Target, a DUF4738 domain-containing protein from Bacteroidaceae: MSRRYLFAFMLVVGYLLSSCNETKNKINDKNTRDTISVDLSIKPGQVERKHKVIPFDSVNVDSIVGNYHVLYKTQDNGQVVTYPITDGKEKYTECYANGDVVLTINKDGKDILLNRKIQRDDFRAFIPEKEIVKYILSNFSIREVRDNEIAFDISFCIPDTDIYYPFEFIVSDNGSIKINEIIVEESDM

Starting nanobody, numbered sequentially along the chain: EVQLQASGGGLVQAGGSLRLSCAASGRTSSNGPMAWFRQAPGKEREFVTAINLRSGDTSYTDSVKGRFTISRDNAKNTVYLEMNSLKPEDTAVYYCATNRAVASSRYVPEEFYFYWGQGTQVTVSS

Co-folded model of the target and the binder:
């Protein structure tokens, strides 16, 4: 199996994981929301679903890929993104919690990155200010190991839609970081 | 940084035809949605048609199906709206709009179009 086929396969999987179409699972992560005072006076279970904050689904990964030991955690970052929704005759606001990545990379016993925070607003060179405020972190995963570097997929999406921006996040062995926007091709359907 | 330029509007008699163009410049996307909306005087802006620039899939509001055709020329970063069998109720300012992000849906809610052209007037006389 060539690296080209693994690369293409991971892109297809990354695309599916990058989309926000599968937003049905809300999991209440206890109390990281206690301090968020977005207009949330509404009771749970009301017919009006205004101001409910859908929690961020955190993940933790501990993986060895080649000579790299990769640890990362995605976690609620305290941001809440709001969406005015018109659904037929109803208008309401949906609120989604956003998250950050915390990344540690070790290679051959040396820390290349240690607890490096990666956040949505680091991507302002690619997603203009008027757009970026409407996106949340949707995926972070290992893409592949290359010569003297390791690449990750990272993406941001508009929740409950299939609208997203996919990026490649590349960490060189010297700790330098490069970000490339991924071009999604028609044949990936 | 995306700029959209809508053109091709004008005055036409009922039953006539017009072709609108929406040319995109700046940082463009070949993977997202491009749509036409219209606004008649005193009315809310309404969806007319959209094309997904990646797949070529299209959607149309019911009142224009069979009369309007949206198409793309990705090499020119341009989307076209061929309007046939025009009716007085088609009179409106027509706006093109887009999002730079990737999408697979041919329909995207109006709230998620972040870049809008200035519009082009279509007037259909009876």
């Amino acid at each position: 199996m060539s690296r080209r086929y693994l690369f293409a396969f991971m892109l297809v999987v990354g695309y599916l994981l990058s989309s926000c179409n599968e937003t049905k699972n809300k999991i209440n992560d206890k109390n990281t929301r206690d301090t968020i005072s977005v207009d949330l006076s509404i009771k749970p279970g009301q017919v009006e679903r205004k101001h409910k904050v859908i929690p961020f689904d955190s993940v933790n990964v501990d993986s060895i890929v080649g000579n790299y030991h990769v640890l990362y955690k995605t976690q609620d970052n305290g941001q809440v993104v709001t969406y005015p929704i018109t659904d037929g005759k109803e208008k309401y606001t949906e609120c989604y919690a956003n998250g950050d990545v915390v990344l540690t990379i070790n290679k051959d016993g040396k820390d290349i990155l240690l607890n490096r925070k990666i956040q949505r607003d680091d991507f302002r060179a690619f997603i203009p200010e008027k757009e970026i405020v409407k996106y949340i972190l949707s995926n972070f995963s290992i893409r592949e190991v290359r010569d003297n570097e390791i690449a990750f997929d990272i993406s941001f999406c508009i929740p409950d839609t299939d609208i997203y921006y996919p990026f490649e996040f590349i960490v060189s062995d010297n700790g330098s970081i490069k970000i490339n926007e991924i071009i999604v091709e028609e044949s990936d359907m | 940084e995306v700029q959209l330029q809508a053109s091709g509007g004008g005055l036409v008699q009922a039953g006539g035809s017009l072709r609108l163009s929406c040319a995109a410049s700046g940082r463009t996307s070949s993977n997202g949605p491009m749509a036409w909306f219209r606004q008649a005087p005193g009315k809310e802006r309404e969806f007319v048609t959209a094309i997904n620039l990646r797949s070529g899939d299209t959607s149309y509001t019911d009142s224009v199906k069979g009369r309007f055709t949206i198409s793309r020329d990705n090499a020119k970063n341009t989307v076209y709206l061929e309007m046939n069998s025009l009716k007085p109720e088609d009179t409106a300012v027509y706006y093109c709009a887009t999002n730079r992000a990737v999408a697979s849906s041919r329909y995207v809610p109006e709230e998620f179009y972040f870049y809008w052209g200035q519009g082009t007037q279509v007037t259909v006389s009876s």

The site spans a target loop around P128, K130 and E131, a loop and strand from I158 to P166, and the stretch from E181 to E186. The binder's CDR3 covers the first two regions, while CDR1 and CDR2 reach the third. All structures and outcomes here are computed from modelled interfaces, not measured. Each design edits the working design, the best so far, and is compared with it.

## Design 1

In CDR3, R100 forms a salt bridge with target E131, bonds to F126's backbone and touches P128 and Y165. S104 hydrogen-bonds to target Y15 and D162. What do R100T and S104R do to engagement?

Prediction: Probably stronger engagement. T100 hydrogen-bonds to target E131 and Y165, while R104 lies against D162 and M189. Threonine may fit its polar niche better, though neither edit is tested alone. Both carry forward.

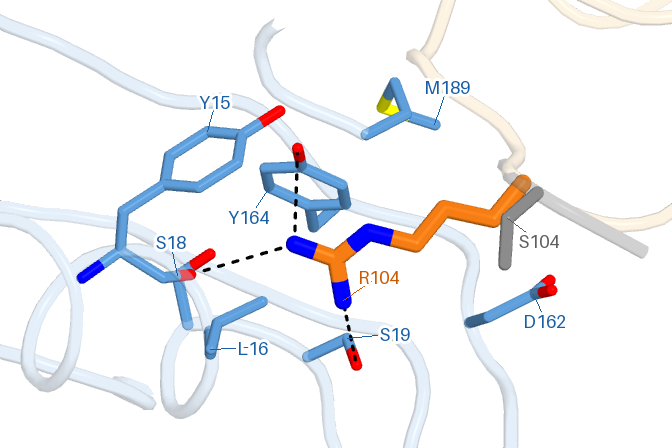
S104R near target Y15, D162 and M189, with the old side chain gray, the new orange and target residues blue. Only one of the repeated predictions is pictured each time, with dashes for its possible hydrogen bonds; the discussion ignores those that don't recur across predictions.

## Design 2

In CDR3, A101 rests against target Y135 and Y165, and Y115 touches K130 and hydrogen-bonds to E131. A101V with Y115T: good idea or bad for binding?

Prediction: Bad idea; binding drops sharply. No reliable pose emerges. Valine may crowd the target tyrosines, and threonine lacks Y115's reach.

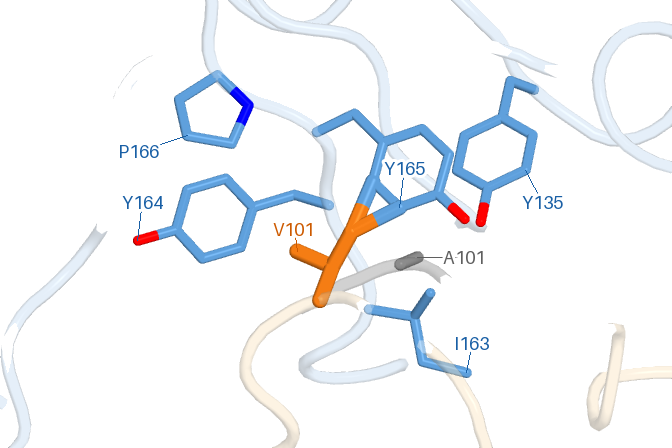
A101V near target Y135 and Y165.

## Design 3

CDR3's P109 has no steady target contact, while Y115 meets target K130 and E131. Do P109S and Y115T compromise binding?

Prediction: Yes, they weaken it. The binder's placement is uncertain. Losing the tyrosine's contacts or proline's rigidity could be responsible.

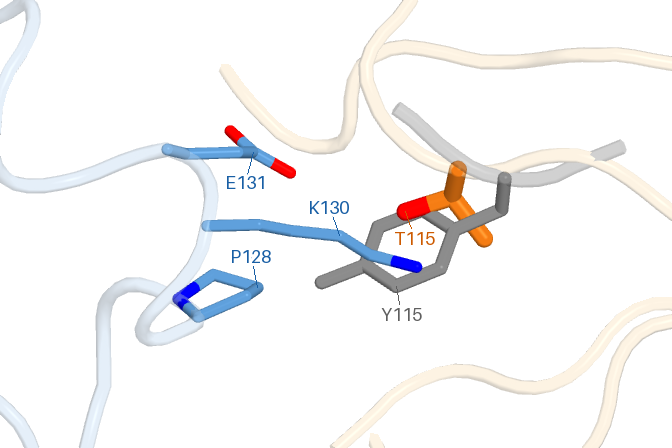
Y115T near target P128, K130 and E131.

## Design 4

A101 sits against target Y135 and Y165, and CDR3's S105 hydrogen-bonds to target D162. Were the binder to carry A101I and S105I, how would it fare?

Prediction: Likely far worse. The model settles on no pose. Isoleucine may be too bulky at 101, and its side chain cannot replace serine's hydrogen bond.

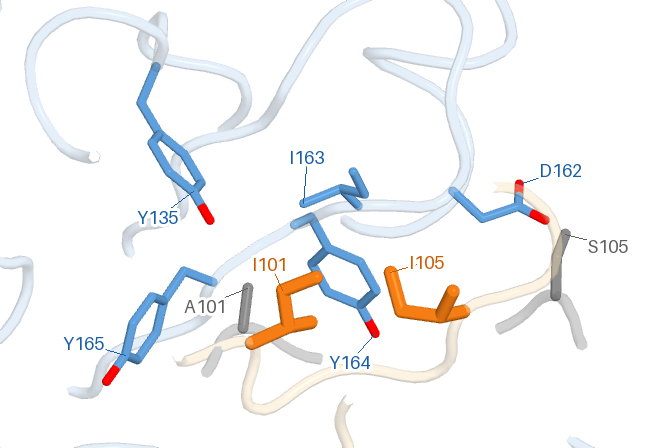
A101I and S105I near target Y135, D162 and Y165.

## Design 5

CDR3's V102 pairs backbones with target Y164 and touches P166 and V184, while S105 bonds to D162. Predict the consequence of V102I and S105R for engagement.

Prediction: Probably much weaker engagement. With no trustworthy pose, the cause is unclear, but either larger side chain could disturb the close backbone pairing.

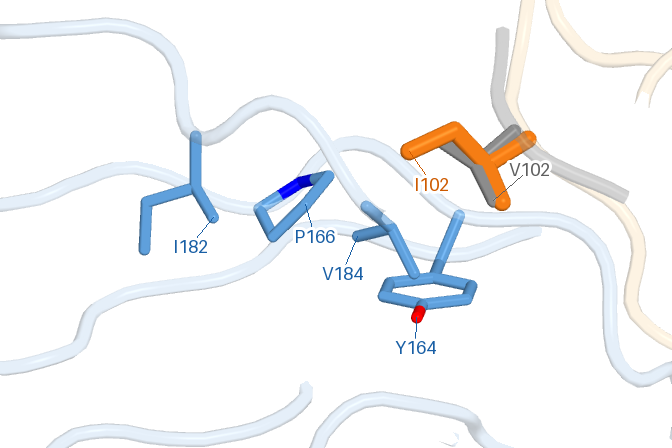
V102I near target Y164, P166 and V184.

## Design 6

CDR1's R27 bonds to target F126's backbone and forms a salt bridge with E181. CDR3's F114 lies against target E131, K134 and I158. Are R27K and F114M good or bad for binding?

Prediction: Bad; binding falls steeply. No dependable complex emerges. Lysine keeps the charge and methionine the hydrophobicity, so arginine's forked tip or the flat ring may matter.

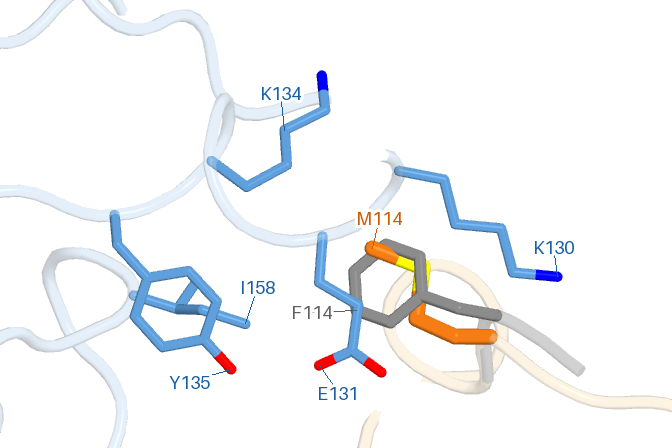
F114M near target E131, K134 and I158.

## Design 7

T100 hydrogen-bonds to target E131 and Y165, and Y115 also bonds to E131. Do T100I and Y115F compromise binding?

Prediction: Yes, binding suffers. I100 touches target P128 and Y165, and F115 touches P128 and K130. Each edit removes a hydroxyl, probably leaving E131 short of polar partners.

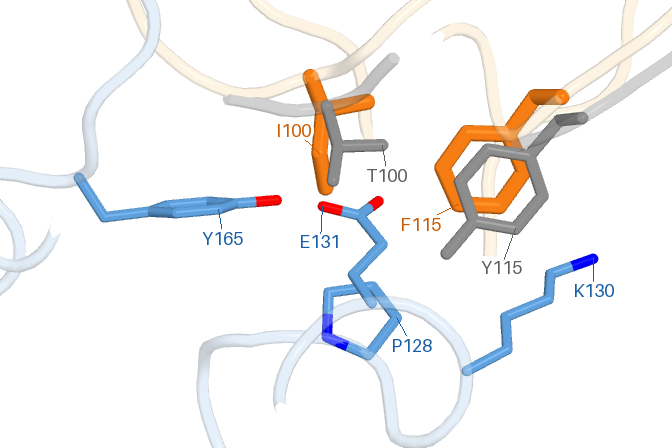
Y115F and T100I near target P128, K130, E131 and Y165.

## Design 8

T100 bonds to target E131 and Y165, while R104 bonds to the backbones of Y15 and D162 and touches M189. How would a binder with T100S and R104F fare?

Prediction: Likely on par. S100 keeps both hydrogen bonds, and F104 rests on target Y15, D162 and Y164 while its backbone still bonds to D162. Positive charge at 104 seems dispensable. The working design stands.

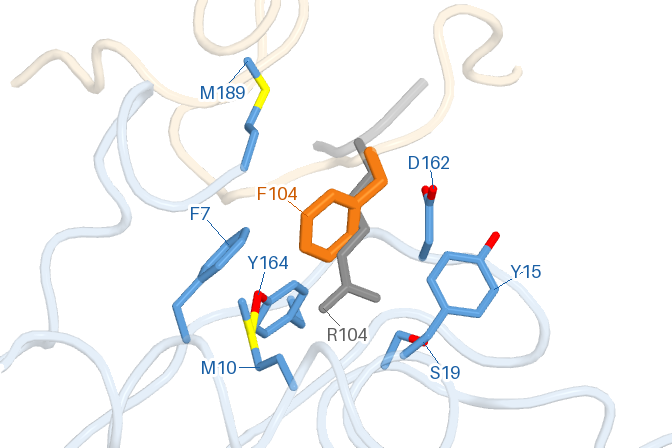
R104F near target Y15, D162 and Y164.

## Design 9

CDR1's N31 only grazes target I183 and V184, and A101 rests against Y135 and Y165. Predict how N31R and A101G affect engagement.

Prediction: Probably stronger engagement. R31 forms a salt bridge with target E181. G101 makes little contact, but neighbouring T100 gains packing against target P128 and E131, suggesting that glycine lets the loop settle closer. Both edits carry forward.

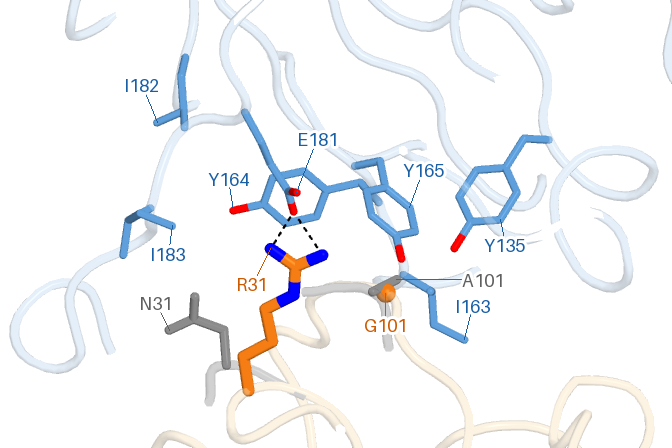
A101G and N31R near target Y135, Y165 and E181.

## Design 10

R104 pairs backbones with target D162, and Y115 contacts target K130 and E131. R104P with Y115R: good idea or bad for binding?

Prediction: Bad idea; binding drops greatly. No convincing pose is found. Proline lacks a backbone NH, which may break the pairing, and arginine could be repelled by target K130.

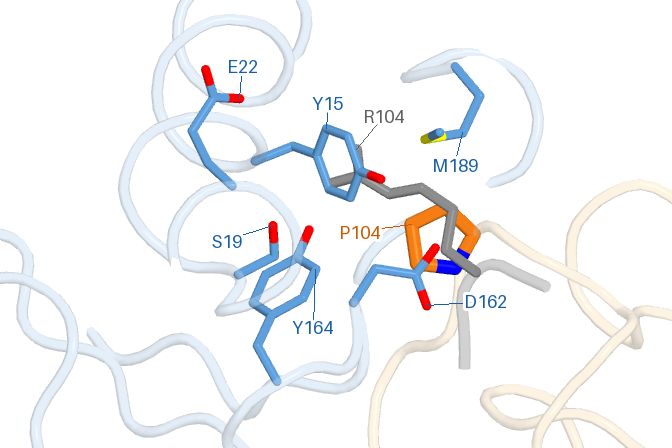
R104P near target Y15, D162 and Y164.

## Design 11

R31 forms a salt bridge with target E181, and T100 hydrogen-bonds to target E131 and Y165. Do R31N and T100I compromise binding?

Prediction: Yes, severely. N31 merely brushes target I183 and V184. I100 touches P128 and Y165 but keeps only its backbone bond to Y165. Losing polar links to both target glutamates probably explains the drop.

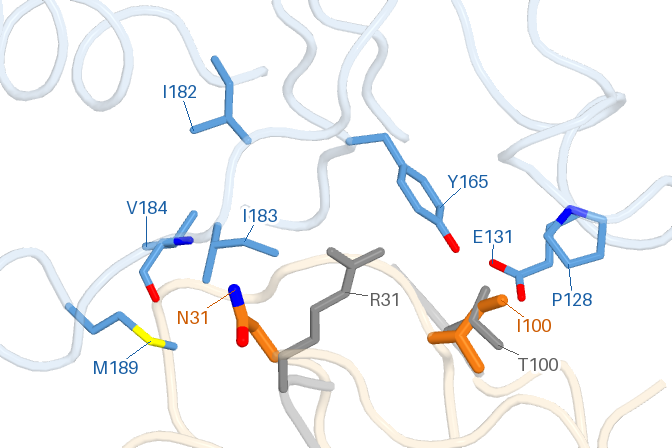
T100I and R31N near target P128, E131, Y165 and V184.

## Design 12

CDR2's S55 skims target E186, and CDR3's F112 rests on target Y83, I158 and T161. Were the binder to carry S55Y and F112T, how would it fare?

Prediction: Likely about the same. Y55 reaches target M189, while T112 keeps only I158. Gain and loss may cancel, or both positions may be tolerant. Neither edit is kept.

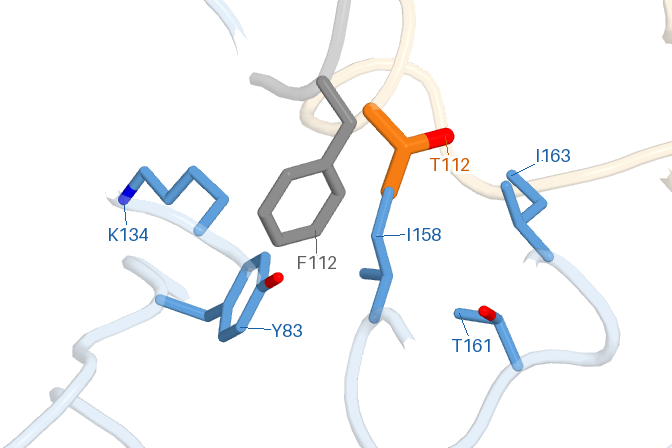
F112T near target Y83, I158 and T161.

## Design 13

S55 lightly touches target E186, as CDR3's A103 does target D162. Predict the consequence of S55T and A103L for engagement.

Prediction: Probably much stronger engagement. L103 packs against target D162 and I163, while T55 still makes little contact. Binder P33 now meets I163 too, and R54 gains contacts with target E185 and D188. Leucine plausibly completes a hydrophobic cluster, though its effect is not isolated. Both edits carry forward.

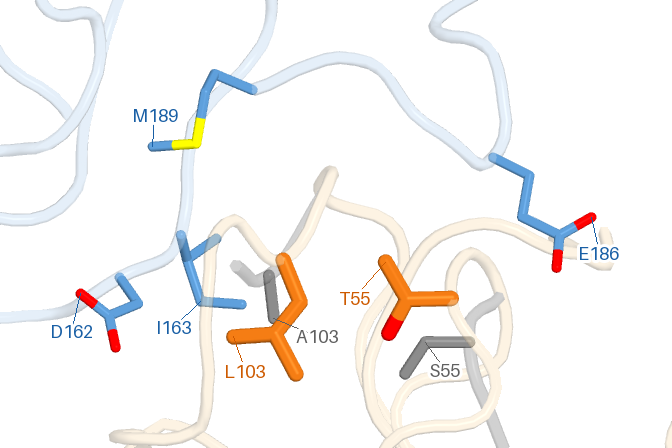
A103L and S55T near target D162, I163 and E186.

## Design 14

G101 lies lightly against target E131, Y135 and I163 to Y165. CDR3's Y107 touches target D160 and pairs backbones with D162. Are G101R and Y107R good or bad for binding?

Prediction: Bad; binding declines sharply. The pose is unresolved. Despite nearby acidic residues, arginine probably finds no room at 101, and losing Y107's ring may add to the cost.

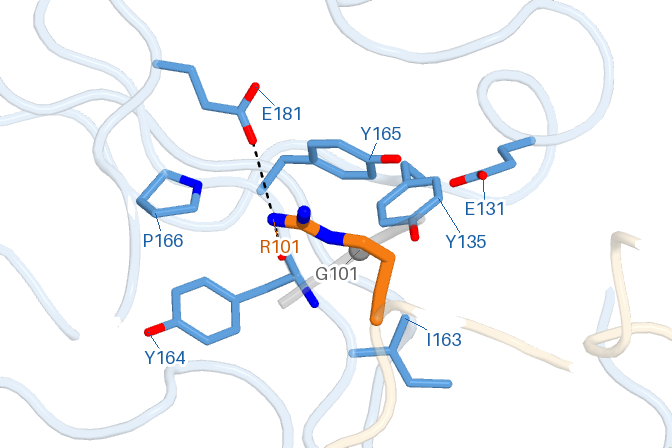
G101R near target E131, Y135 and Y165.

## Design 15

In CDR3, V108 packs against target I163 and P109 against target T161. Do V108M and P109V compromise binding?

Prediction: Yes, heavily. Neither new residue holds a steady contact, and binder P33 and L103 also lose I163. A changed loop shape may dismantle that cluster.

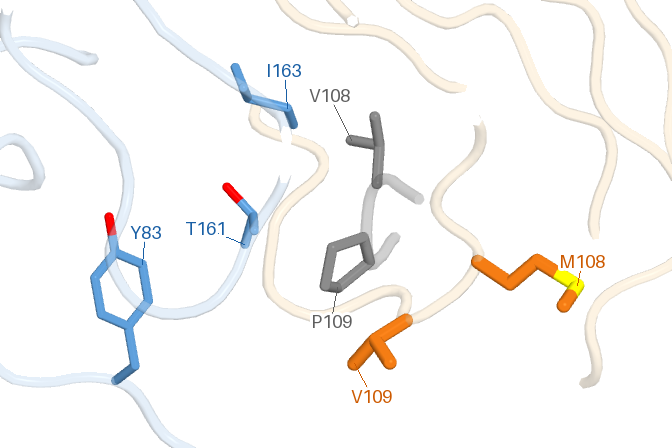
P109V and V108M near target T161 and I163.

## Design 16

T100 bonds to target E131 and Y165 and touches P128, while F114 covers target K130, E131, K134 and I158. How would a binder with T100N and F114H fare?

Prediction: Likely far worse. N100 keeps target E131 but loses Y165 and P128, and H114 loses K130. Binder R106 and Y107 also lose backbone bonds to target D162, hinting that CDR3 sits differently.

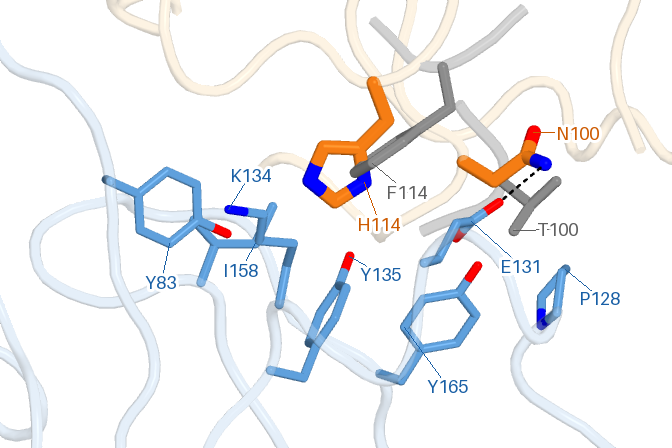
F114H and T100N near target E131, K134, I158 and Y165.

## What the target favors

Design 13 is the best overall, predicted to bind far better than the start through N31R, S55T, R100T, A101G, A103L and S104R together.

Final sequence: EVQLQASGGGLVQAGGSLRLSCAASGRTSSRGPMAWFRQAPGKEREFVTAINLRTGDTSYTDSVKGRFTISRDNAKNTVYLEMNSLKPEDTAVYYCATNTGVLRSRYVPEEFYFYWGQGTQVTVSS

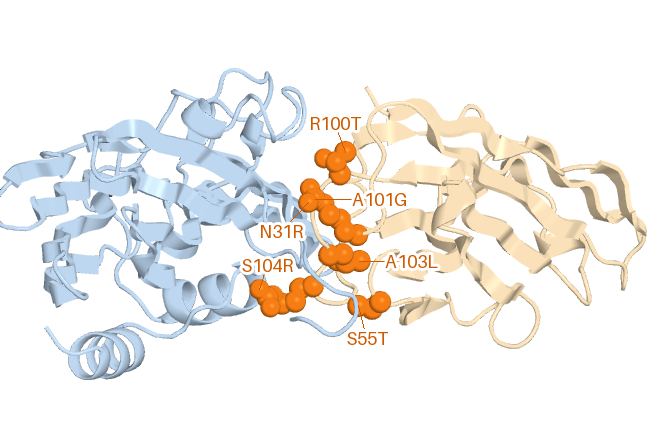
The final complex, target pale blue and binder pale orange, with side chains that differ from the start as orange spheres.

The predictions favor a CDR3 that pairs backbones with target D162 and Y164 through binder positions 102, 104 and 107, and surrounds target I163 with hydrophobic P33, L103 and V108. They favor a small hydroxyl residue at binder 100 for target E131 and Y165, glycine at 101, and arginine at 31 for target E181. The binder's aromatic F114 and Y115 appear worth keeping against target K130 and E131, while positions 55, 104 and 112 seem more tolerant.

Because edits come in pairs, individual roles remain inferences. The predictions disfavor bulk at binder 101, proline at 104, loss of the hydroxyls at 100, 105 and 115, and changes to the V108–P109 segment.